The binder covers a mostly helical surface of 5-carboxymethyl-2-hydroxymuconate Delta-isomerase from Neisseriaceae. Two helical stretches and an adjoining loop present a mixture of small, polar and charged side chains to the binder, a nanobody of 120 residues.

Target sequence: MPHLVIEYNRSLPLDTVALMRSCHEGLRQSGCFAEADIKIRTMAYDDCLVGGQTRNFIHAALLLMAGRGGEVKKQLAETVAENIRSAVPPHIAYCEITVETRDLAAESYTKIYCRAEAYI

Starting binder sequence: QVQLQESGGGLVQAGGSLRLSCAASGSSIGRNLMGWYRQAPGKQRELLASIYLDFIIYYADSVKDRFTISRDNAKNTVYLQINSLKPEDTAVYYCNSRRYRVRGPDENYWGQGTQVTVSS

This is the structural model for those sequences.
Amino acid sequence: MPHLVIEYNRSLPLDTVALMRSCHEGLRQSGCFAEADIKIRTMAYDDCLVGGQTRNFIHAALLLMAGRGGEVKKQLAETVAENIRSAVPPHIAYCEITVETRDLAAESYTKIYCRAEAYI
Amino acid sequence: QVQLQESGGGLVQAGGSLRLSCAASGSSIGRNLMGWYRQAPGKQRELLASIYLDFIIYYADSVKDRFTISRDNAKNTVYLQINSLKPEDTAVYYCNSRRYRVRGPDENYWGQGTQVTVSS
Repeated sequence: MPHLVIEYNRSLPLDTVALMRSCHEGLRQSGCFAEADIKIRTMAYDDCLVGGQTRNFIHAALLLMAGRGGEVKKQLAETVAENIRSAVPPHIAYCEITVETRDLAAESYTKIYCRAEAYI
Repeated sequence: QVQLQESGGGLVQAGGSLRLSCAASGSSIGRNLMGWYRQAPGKQRELLASIYLDFIIYYADSVKDRFTISRDNAKNTVYLQINSLKPEDTAVYYCNSRRYRVRGPDENYWGQGTQVTVSS
């Protein structure tokens, strides 16, 4: 835990591997998470409107356990927004970037491991 | 605060090469978006190449395959190798350091520039 889910319009020519690595580095450097727990993924949408128009946008949701203060969560969202912005190709004339945090309740979240037994 | 100092410019014959350096002081550039621009007399400053986190690299089409950006974080220095130079590459070459901020103005620093003159 955390999960970062990044959504964008497919016509936006992102290097999504680079984008995920940028965001991973920002979350790692925040000191809020164990590096091994950071999970990032992207989803492209074929059909998108912004203000009734076809425009570029990136929206990310950072899912994290409840209990962090509002200022910490705001700073995390701002860090992710900065990381996303730095990964957008410089020839893109316009792109809206939004980031939100979402609290997960411990009572409805679980994590287990699937680990291969030793290769014998 | 970041101060940038370009070097390595000069007069070179067409087909020649130069290695431009941008030494940064004041703070580390390791988390900054570093760029090389050029400006010929009477023209607008144009982006040639940028590098972020050593793996997010952009090149303008006009210089792709001839120019190579790199950096050495231990020396706090960014390089631009400029090969197969043409008279139309004659310009002042500028180093730029950016960090996009949600709170407050973006960090955006320029060097003084280094002249590259390519003779036919």

Residues are numbered sequentially along each chain, not by an antibody scheme. All structures and binding changes described here are computational predictions rather than observations. Every mutation is in the binder, and each trial is compared with the baseline, the best design up to that point.

## Trial 1: position 56

Q: I56 in CDR2 rests against the target's A18, S22 and A87. Suppose I56V were introduced. What would happen to binding?

A: It would likely improve, and I56V enters the baseline. Valine keeps the contacts with A18 and A87 but no longer reaches S22. One carbon shorter and still hydrophobic, it may fit more comfortably against the two alanines.

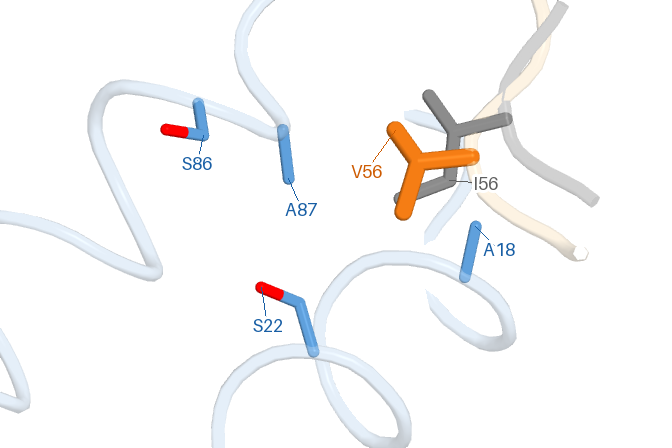
I56V beside target A18, S22, S86 and A87, with the old side chain gray, the new one orange and target residues blue. Only one of the repeated predictions is pictured each time, with dashes for its possible hydrogen bonds; the description keeps to bonds found in a majority of the models.

## Trial 2: position 101

Q: R101 in CDR3 forms a salt bridge with target E82 in the starting model but only grazes it in the baseline. Is R101Y affinity-enhancing, affinity-reducing or neutral?

A: Predicted to be about neutral, so R101 stays. Tyrosine also just brushes E82, suggesting that this position contributes little. The binder's Y100 loses its hydrogen bond to target R85 without evident cost.

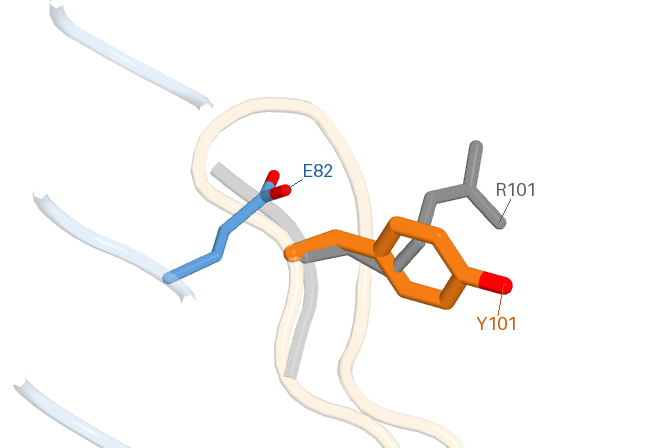
R101Y beside target E82.

## Trial 3: positions 50 and 58

Q: In CDR2, S50 lies at the edge of contact with target P90, while Y58 packs against it. How would S50K+Y58G change the interaction?

A: It would be expected to weaken it greatly, and the pair is dropped. The model cannot place this variant reliably. Glycine removes a ring that suits proline's nonpolar surface, and lysine brings length and charge to the same spot. Either could be responsible.

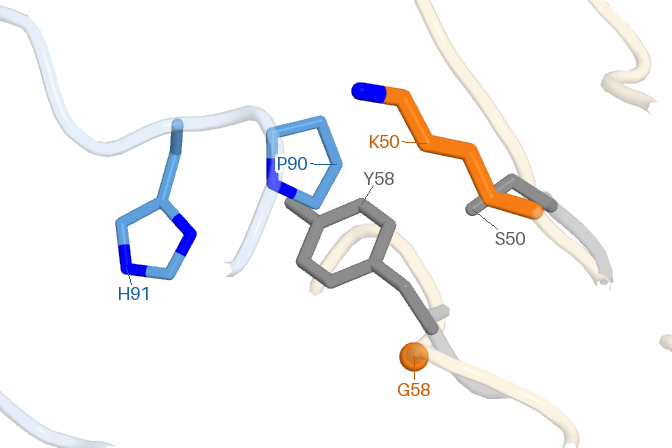
S50K+Y58G laid onto the baseline's pose near target P90 and H91.

## Trial 4: positions 53 and 107

Q: L53 in CDR2 lies against target S22 and E25, while E107 in CDR3 has no consistent target contact. Suppose L53F+E107D were introduced. What would happen to binding?

A: It would likely improve greatly, and both mutations join the baseline. F53 touches the same two residues, and the binder's Y52 gains contact with S22. D107 makes no lasting contact. A broad ring may cover this helix better than leucine, though this trial cannot separate the two mutations.

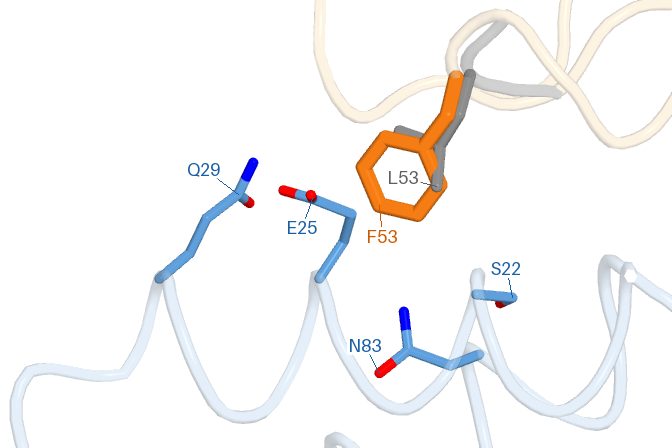
L53F beside target S22, E25, Q29 and N83.

## Trial 5: positions 31 and 52

Q: R31 in CDR1 touches and hydrogen-bonds to target Q29. Y52 in CDR2 packs against target S22, N83 and S86, with a hydrogen bond to N83. How should R31V+Y52D be classified?

A: Strongly affinity-reducing, by prediction, and it is not kept. No dependable binding geometry emerges. Valine's side chain cannot hydrogen-bond, and aspartate puts a short, charged group where a ring spans both helices. Their separate costs are unknown.

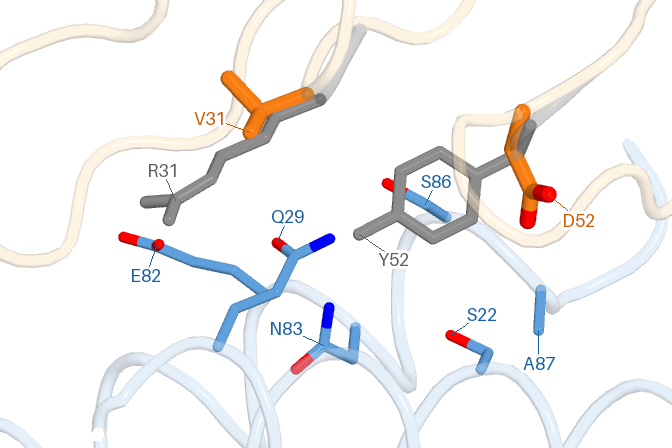
R31V+Y52D laid onto the baseline's pose near target S22, Q29, N83 and S86.

## Trial 6: position 55

Q: F55 in CDR2 sits against target R21, S22 and E25. How would F55N change the interaction?

A: It is predicted to weaken it sharply, so F55 stays. This single change leaves the binder's placement uncertain. Although the target residues are polar, arginine and glutamate have hydrocarbon stems that a ring can cover, and the small, polar asparagine probably cannot do the same.

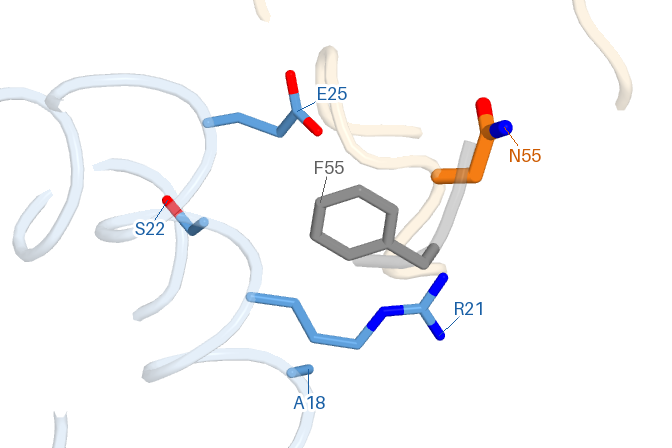
F55N laid onto the baseline's pose near target A18, R21, S22 and E25.

## Trial 7: positions 30 and 31

Q: In CDR1, G30 has no regular target contact, and R31 both touches and hydrogen-bonds to target Q29. Suppose G30R+R31N were introduced. What would happen to binding?

A: It would probably improve, and the baseline takes both mutations. N31 keeps a hydrogen bond to Q29, which suits two amides, but loses the packing. R30 comes close to target R28, a pairing of like charges that is normally unfavorable. These contacts do not explain the gain, and neither mutation can be credited alone.

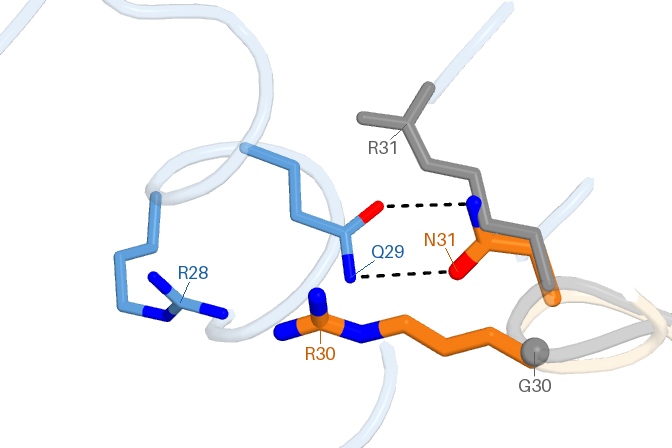
G30R+R31N beside target R28 and Q29.

## Trial 8: positions 100 and 103

Q: In CDR3, Y100 packs against target R85 and S86 and hydrogen-bonds to R85. R103 forms salt bridges with target E71 and E78 and lies along E78. Is Y100S+R103W affinity-enhancing, affinity-reducing or neutral?

A: Strongly affinity-reducing in the model, so it is set aside. S100 hydrogen-bonds to target E82 and R85 and still touches R85, but misses S86. W103 meets target K74 and hydrogen-bonds to E78, without the salt bridges.

The binder's D106 gains a salt bridge to R85, but its Y52 and V56 lose target S22 and A18, and its V102 loses a backbone hydrogen bond to E82. The new polar contacts apparently cannot offset a looser overall fit.

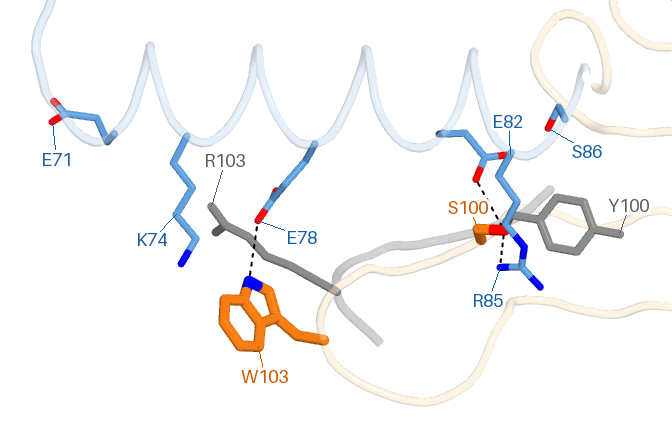
Y100S+R103W beside target E71, K74, E78, E82, R85 and S86.

## Trial 9: positions 56 and 102

Q: V56 touches target A18 and A87. V102 in CDR3 packs against target E78 and E82, and its backbone hydrogen-bonds to E82. How would V56P+V102I change the interaction?

A: It would be expected to weaken it severely, and both valines remain. The model settles on no convincing arrangement. Proline may distort the CDR2 backbone, or the larger isoleucine may crowd the helix, but the trial cannot say which.

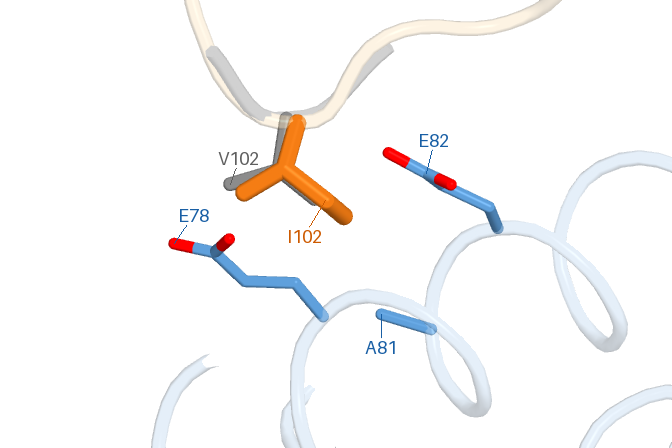
V102I laid onto the baseline's pose near target E78, A81 and E82.

## Trial 10: position 53

Q: F53 rests on target S22 and E25. Suppose F53L were introduced. What would happen to binding?

A: It would probably weaken greatly, so F53 is retained. Leucine touches the same residues, but the binder's Y52 loses its packing against target S22 and N83. The ring therefore seems to help seat its neighbor. Since D107 is still present, this reversal points to L53F as the main source of the gain in trial 4.

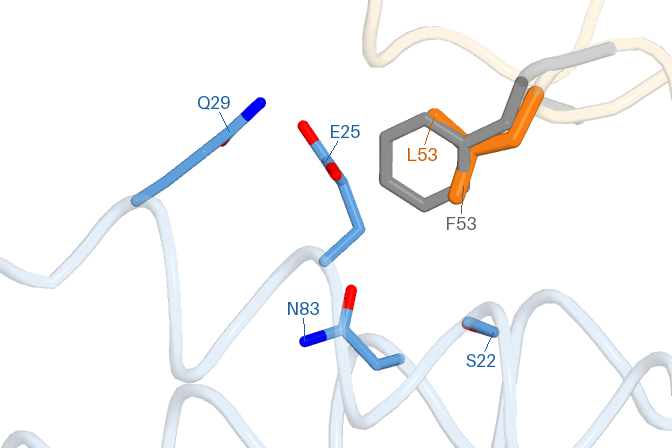
F53L beside target S22, E25, Q29 and N83.

## Trial 11: positions 52 and 53

Q: Y52 contacts target S22, N83 and S86 and hydrogen-bonds to N83, while F53 covers target S22 and E25. How should Y52T+F53A be classified?

A: As strongly affinity-reducing in the prediction, and the baseline stands. The variant has no well-defined position on the target. Threonine offers a hydroxyl without tyrosine's reach, and alanine leaves only a methyl group, so much of the packing surface is presumably gone.

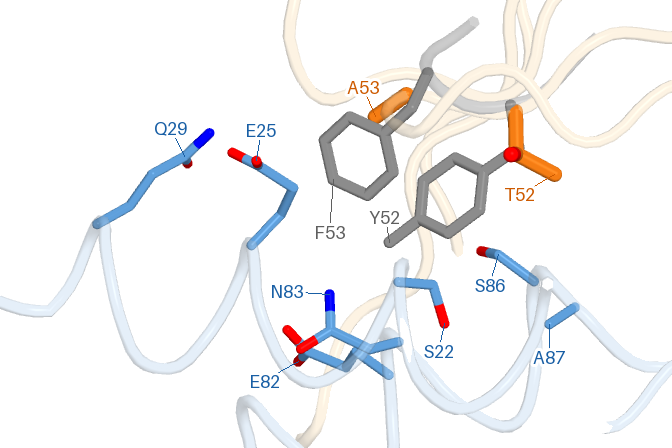
Y52T+F53A laid onto the baseline's pose near target S22, E25, N83 and S86.

## Trial 12: position 100

Q: Y100 lies against target R85 and S86, with a hydrogen bond to R85. How would Y100T change the interaction?

A: It would likely weaken it, so Y100 stays. Threonine touches target E82 and R85 but loses both the hydrogen bond and the S86 contact. That bond also disappears in trial 2 with little effect, so the ring's broad packing is probably the more important loss.

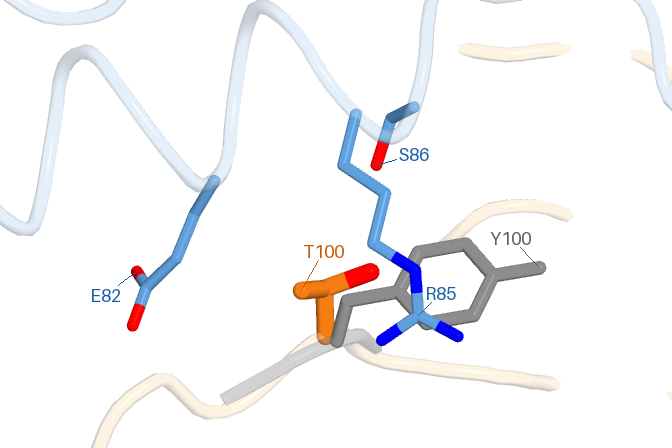
Y100T beside target E82, R85 and S86.

## Trial 13: positions 100 and 102

Q: Y100 contacts target R85 and S86. V102 contacts target E78 and E82, with a backbone hydrogen bond to E82. Suppose Y100Q+V102R were introduced. What would happen to binding?

A: It would probably weaken a great deal, and neither mutation is kept. Q100 touches only E82. R102 packs against E78 and forms a salt bridge with it, but lets go of E82.

The binder's D106 pairs with R85, while its Y52, V56 and R103 lose their contacts with target S22, A18 and E71, respectively. As in trial 8, new charge pairs do not seem to make up for disturbed packing.

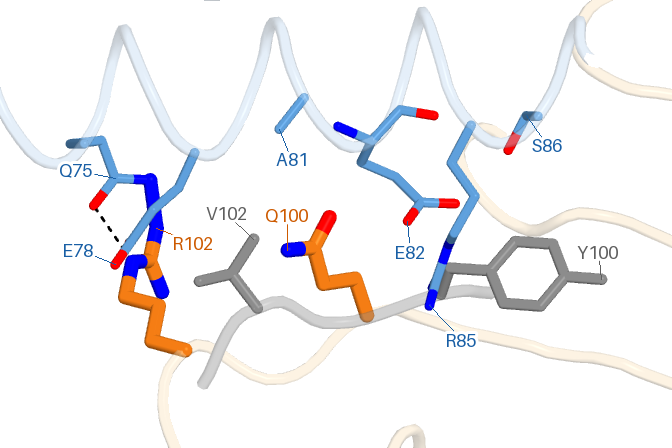
Y100Q+V102R beside target E78, A81, E82, R85 and S86.

## Trial 14: positions 55 and 103

Q: In the current baseline, F55 covers target A18, R21 and S22, and R103 forms salt bridges with target E71 and E78. Is F55Q+R103H affinity-enhancing, affinity-reducing or neutral?

A: Predicted to be strongly affinity-reducing, and it is discarded. No trustworthy model of the complex results. Glutamine, like asparagine in trial 6, replaces the ring with a polar amide, which could be enough. The effect of the shorter, mostly uncharged histidine cannot be separated out.

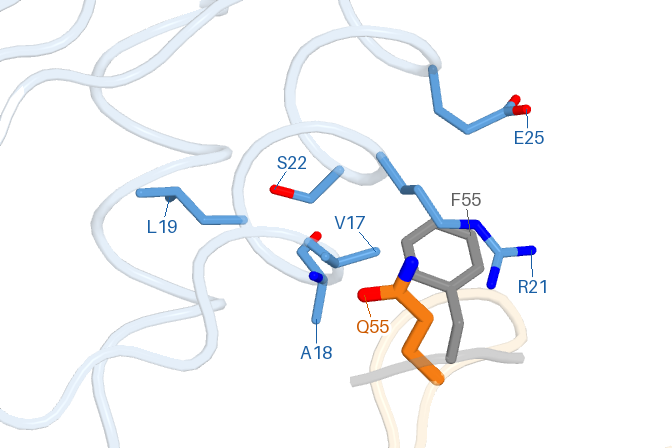
F55Q laid onto the baseline's pose near target A18, R21, S22 and E25.

## Trial 15: positions 52 and 58

Q: Y52 sits among target S22, N83 and S86, and Y58 lies against target P90. How would Y52D+Y58D change the interaction?

A: It would be expected to weaken it greatly, so both tyrosines stay. The binder's placement is again unresolved. Two rings give way to carboxylates, which are costly to bury, and none of those target residues offers a positive charge in return.

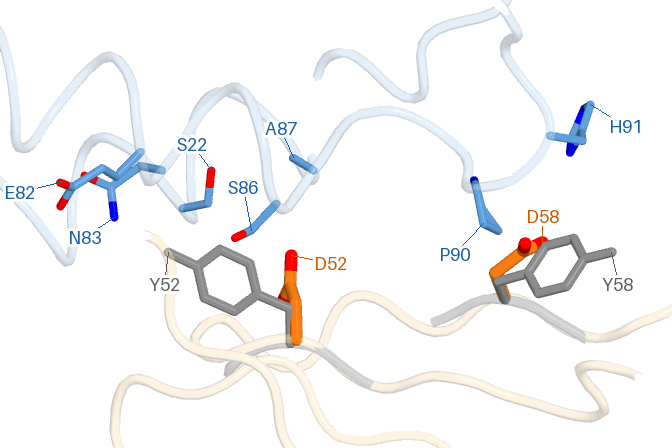
Y52D+Y58D laid onto the baseline's pose near target S22, N83, S86 and P90.

## Trial 16: positions 56 and 58

Q: V56 meets target A18 and A87, and Y58 meets target P90. Suppose V56E+Y58L were introduced. What would happen to binding?

A: It would likely weaken sharply, and the baseline is unchanged. The prediction yields no reliable pose. Glutamate is a poor chemical match for two alanines, and leucine lacks the flat face that tyrosine offers proline. Either change, or both, may account for the loss.

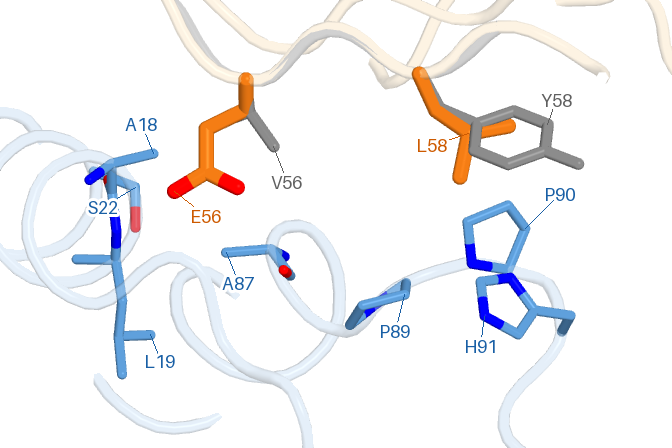
V56E+Y58L laid onto the baseline's pose near target A18, A87 and P90.

## Trial 17: positions 53 and 55

Q: F53 packs against target S22 and E25, and F55 against target A18, R21 and S22. How should F53L+F55L be classified?

A: Strongly affinity-reducing, according to the model, so both rings remain. L53 adds contact with R21, L55 shifts to target V17, A18 and R21, and the binder's Y58 reaches target H91. However, its Y52 stops packing against target N83, and its V56 leaves both alanines. CDR2 appears to sit differently. F53L alone already gives a large predicted loss, so the share of F55L is unclear.

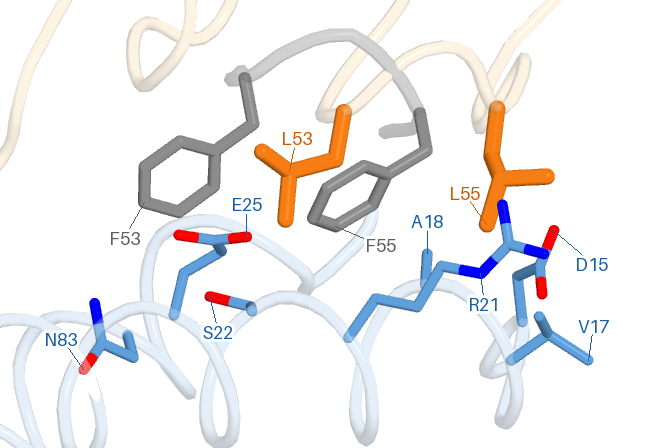
F53L+F55L beside target V17, A18, R21, S22 and E25.

## Trial 18: position 56

Q: V56 rests against target A18 and A87. How would V56F change the interaction?

A: It is predicted to weaken it greatly, and V56 stays. Phenylalanine keeps both contacts and adds target D15, but the binder's Y52 loses its packing against target N83. Together with trial 1, this suggests a tight space where extra bulk displaces the rest of the loop.

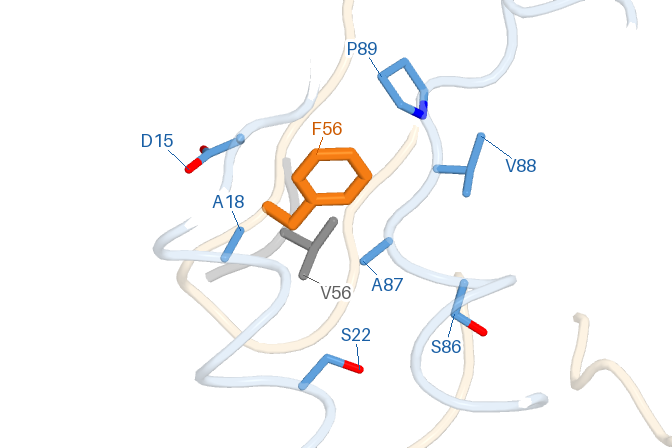
V56F beside target D15, A18, S22 and A87.

## Trial 19: position 103

Q: R103 forms salt bridges with target E71 and E78 and packs along E78. Suppose R103Q were introduced. What would happen to binding?

A: Probably little change at all, and R103 remains. Glutamine gives up both salt bridges but still packs against E78 and hydrogen-bonds to it. The charge seems dispensable, perhaps because water competes for these pairings.

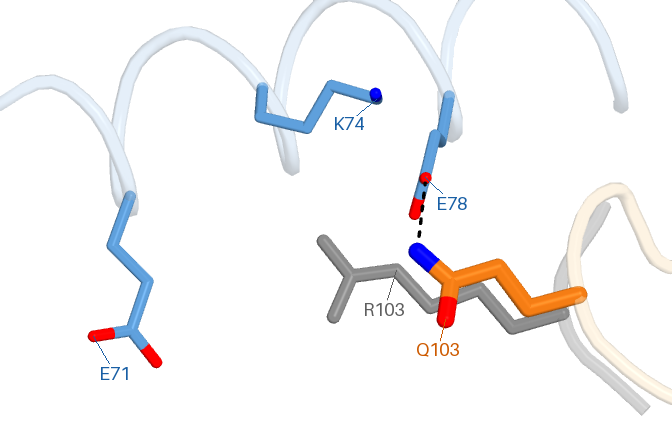
R103Q beside target E71, K74 and E78.

## The resulting design

The best design is the one from trial 7, carrying G30R+R31N+L53F+I56V+E107D. Its predicted binding is far better than that of the starting nanobody, and its interface is modelled with confidence.

Final binder sequence: QVQLQESGGGLVQAGGSLRLSCAASGSSIRNNLMGWYRQAPGKQRELLASIYFDFVIYYADSVKDRFTISRDNAKNTVYLQINSLKPEDTAVYYCNSRRYRVRGPDDNYWGQGTQVTVSS

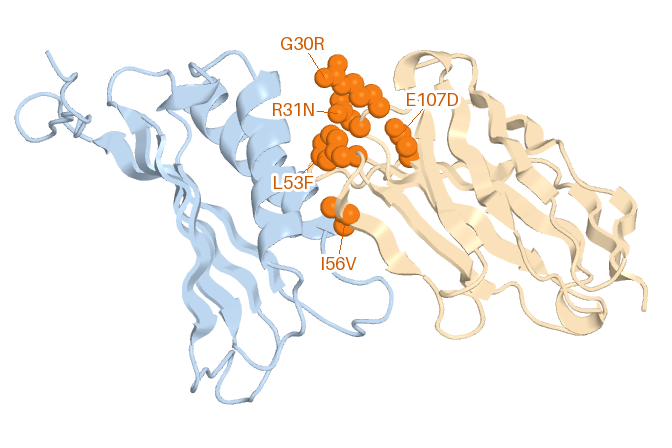
The whole final complex, with the target pale blue, the binder pale orange and side chains that differ from the start as orange spheres.

## What this target wants

The predictions favor closely fitted packing from CDR2. That means phenylalanine at binder positions 53 and 55, over the target helix from A18 to E25, and a small hydrophobic valine at 56, against target A18 and A87. The binder's Y52 spans the two helices, while its Y58 and framework L47 cover target P90. Both tyrosines look worth keeping, although they are changed only alongside other mutations.

In CDR3, the predictions favor tyrosine at 100, against target R85 and S86. Valine at 102, with its backbone bond to target E82, is also best left in place, though it is never tested alone. Positive charge appears optional at 101, which tolerates tyrosine, and at 103, which tolerates glutamine. In CDR1, R30 and N31 are favored as a pair, with N31 hydrogen-bonding to target Q29.

The changes to avoid, on these predictions, are replacing the interface rings with smaller or polar side chains, adding bulk at 56, and trading established packing for new salt bridges.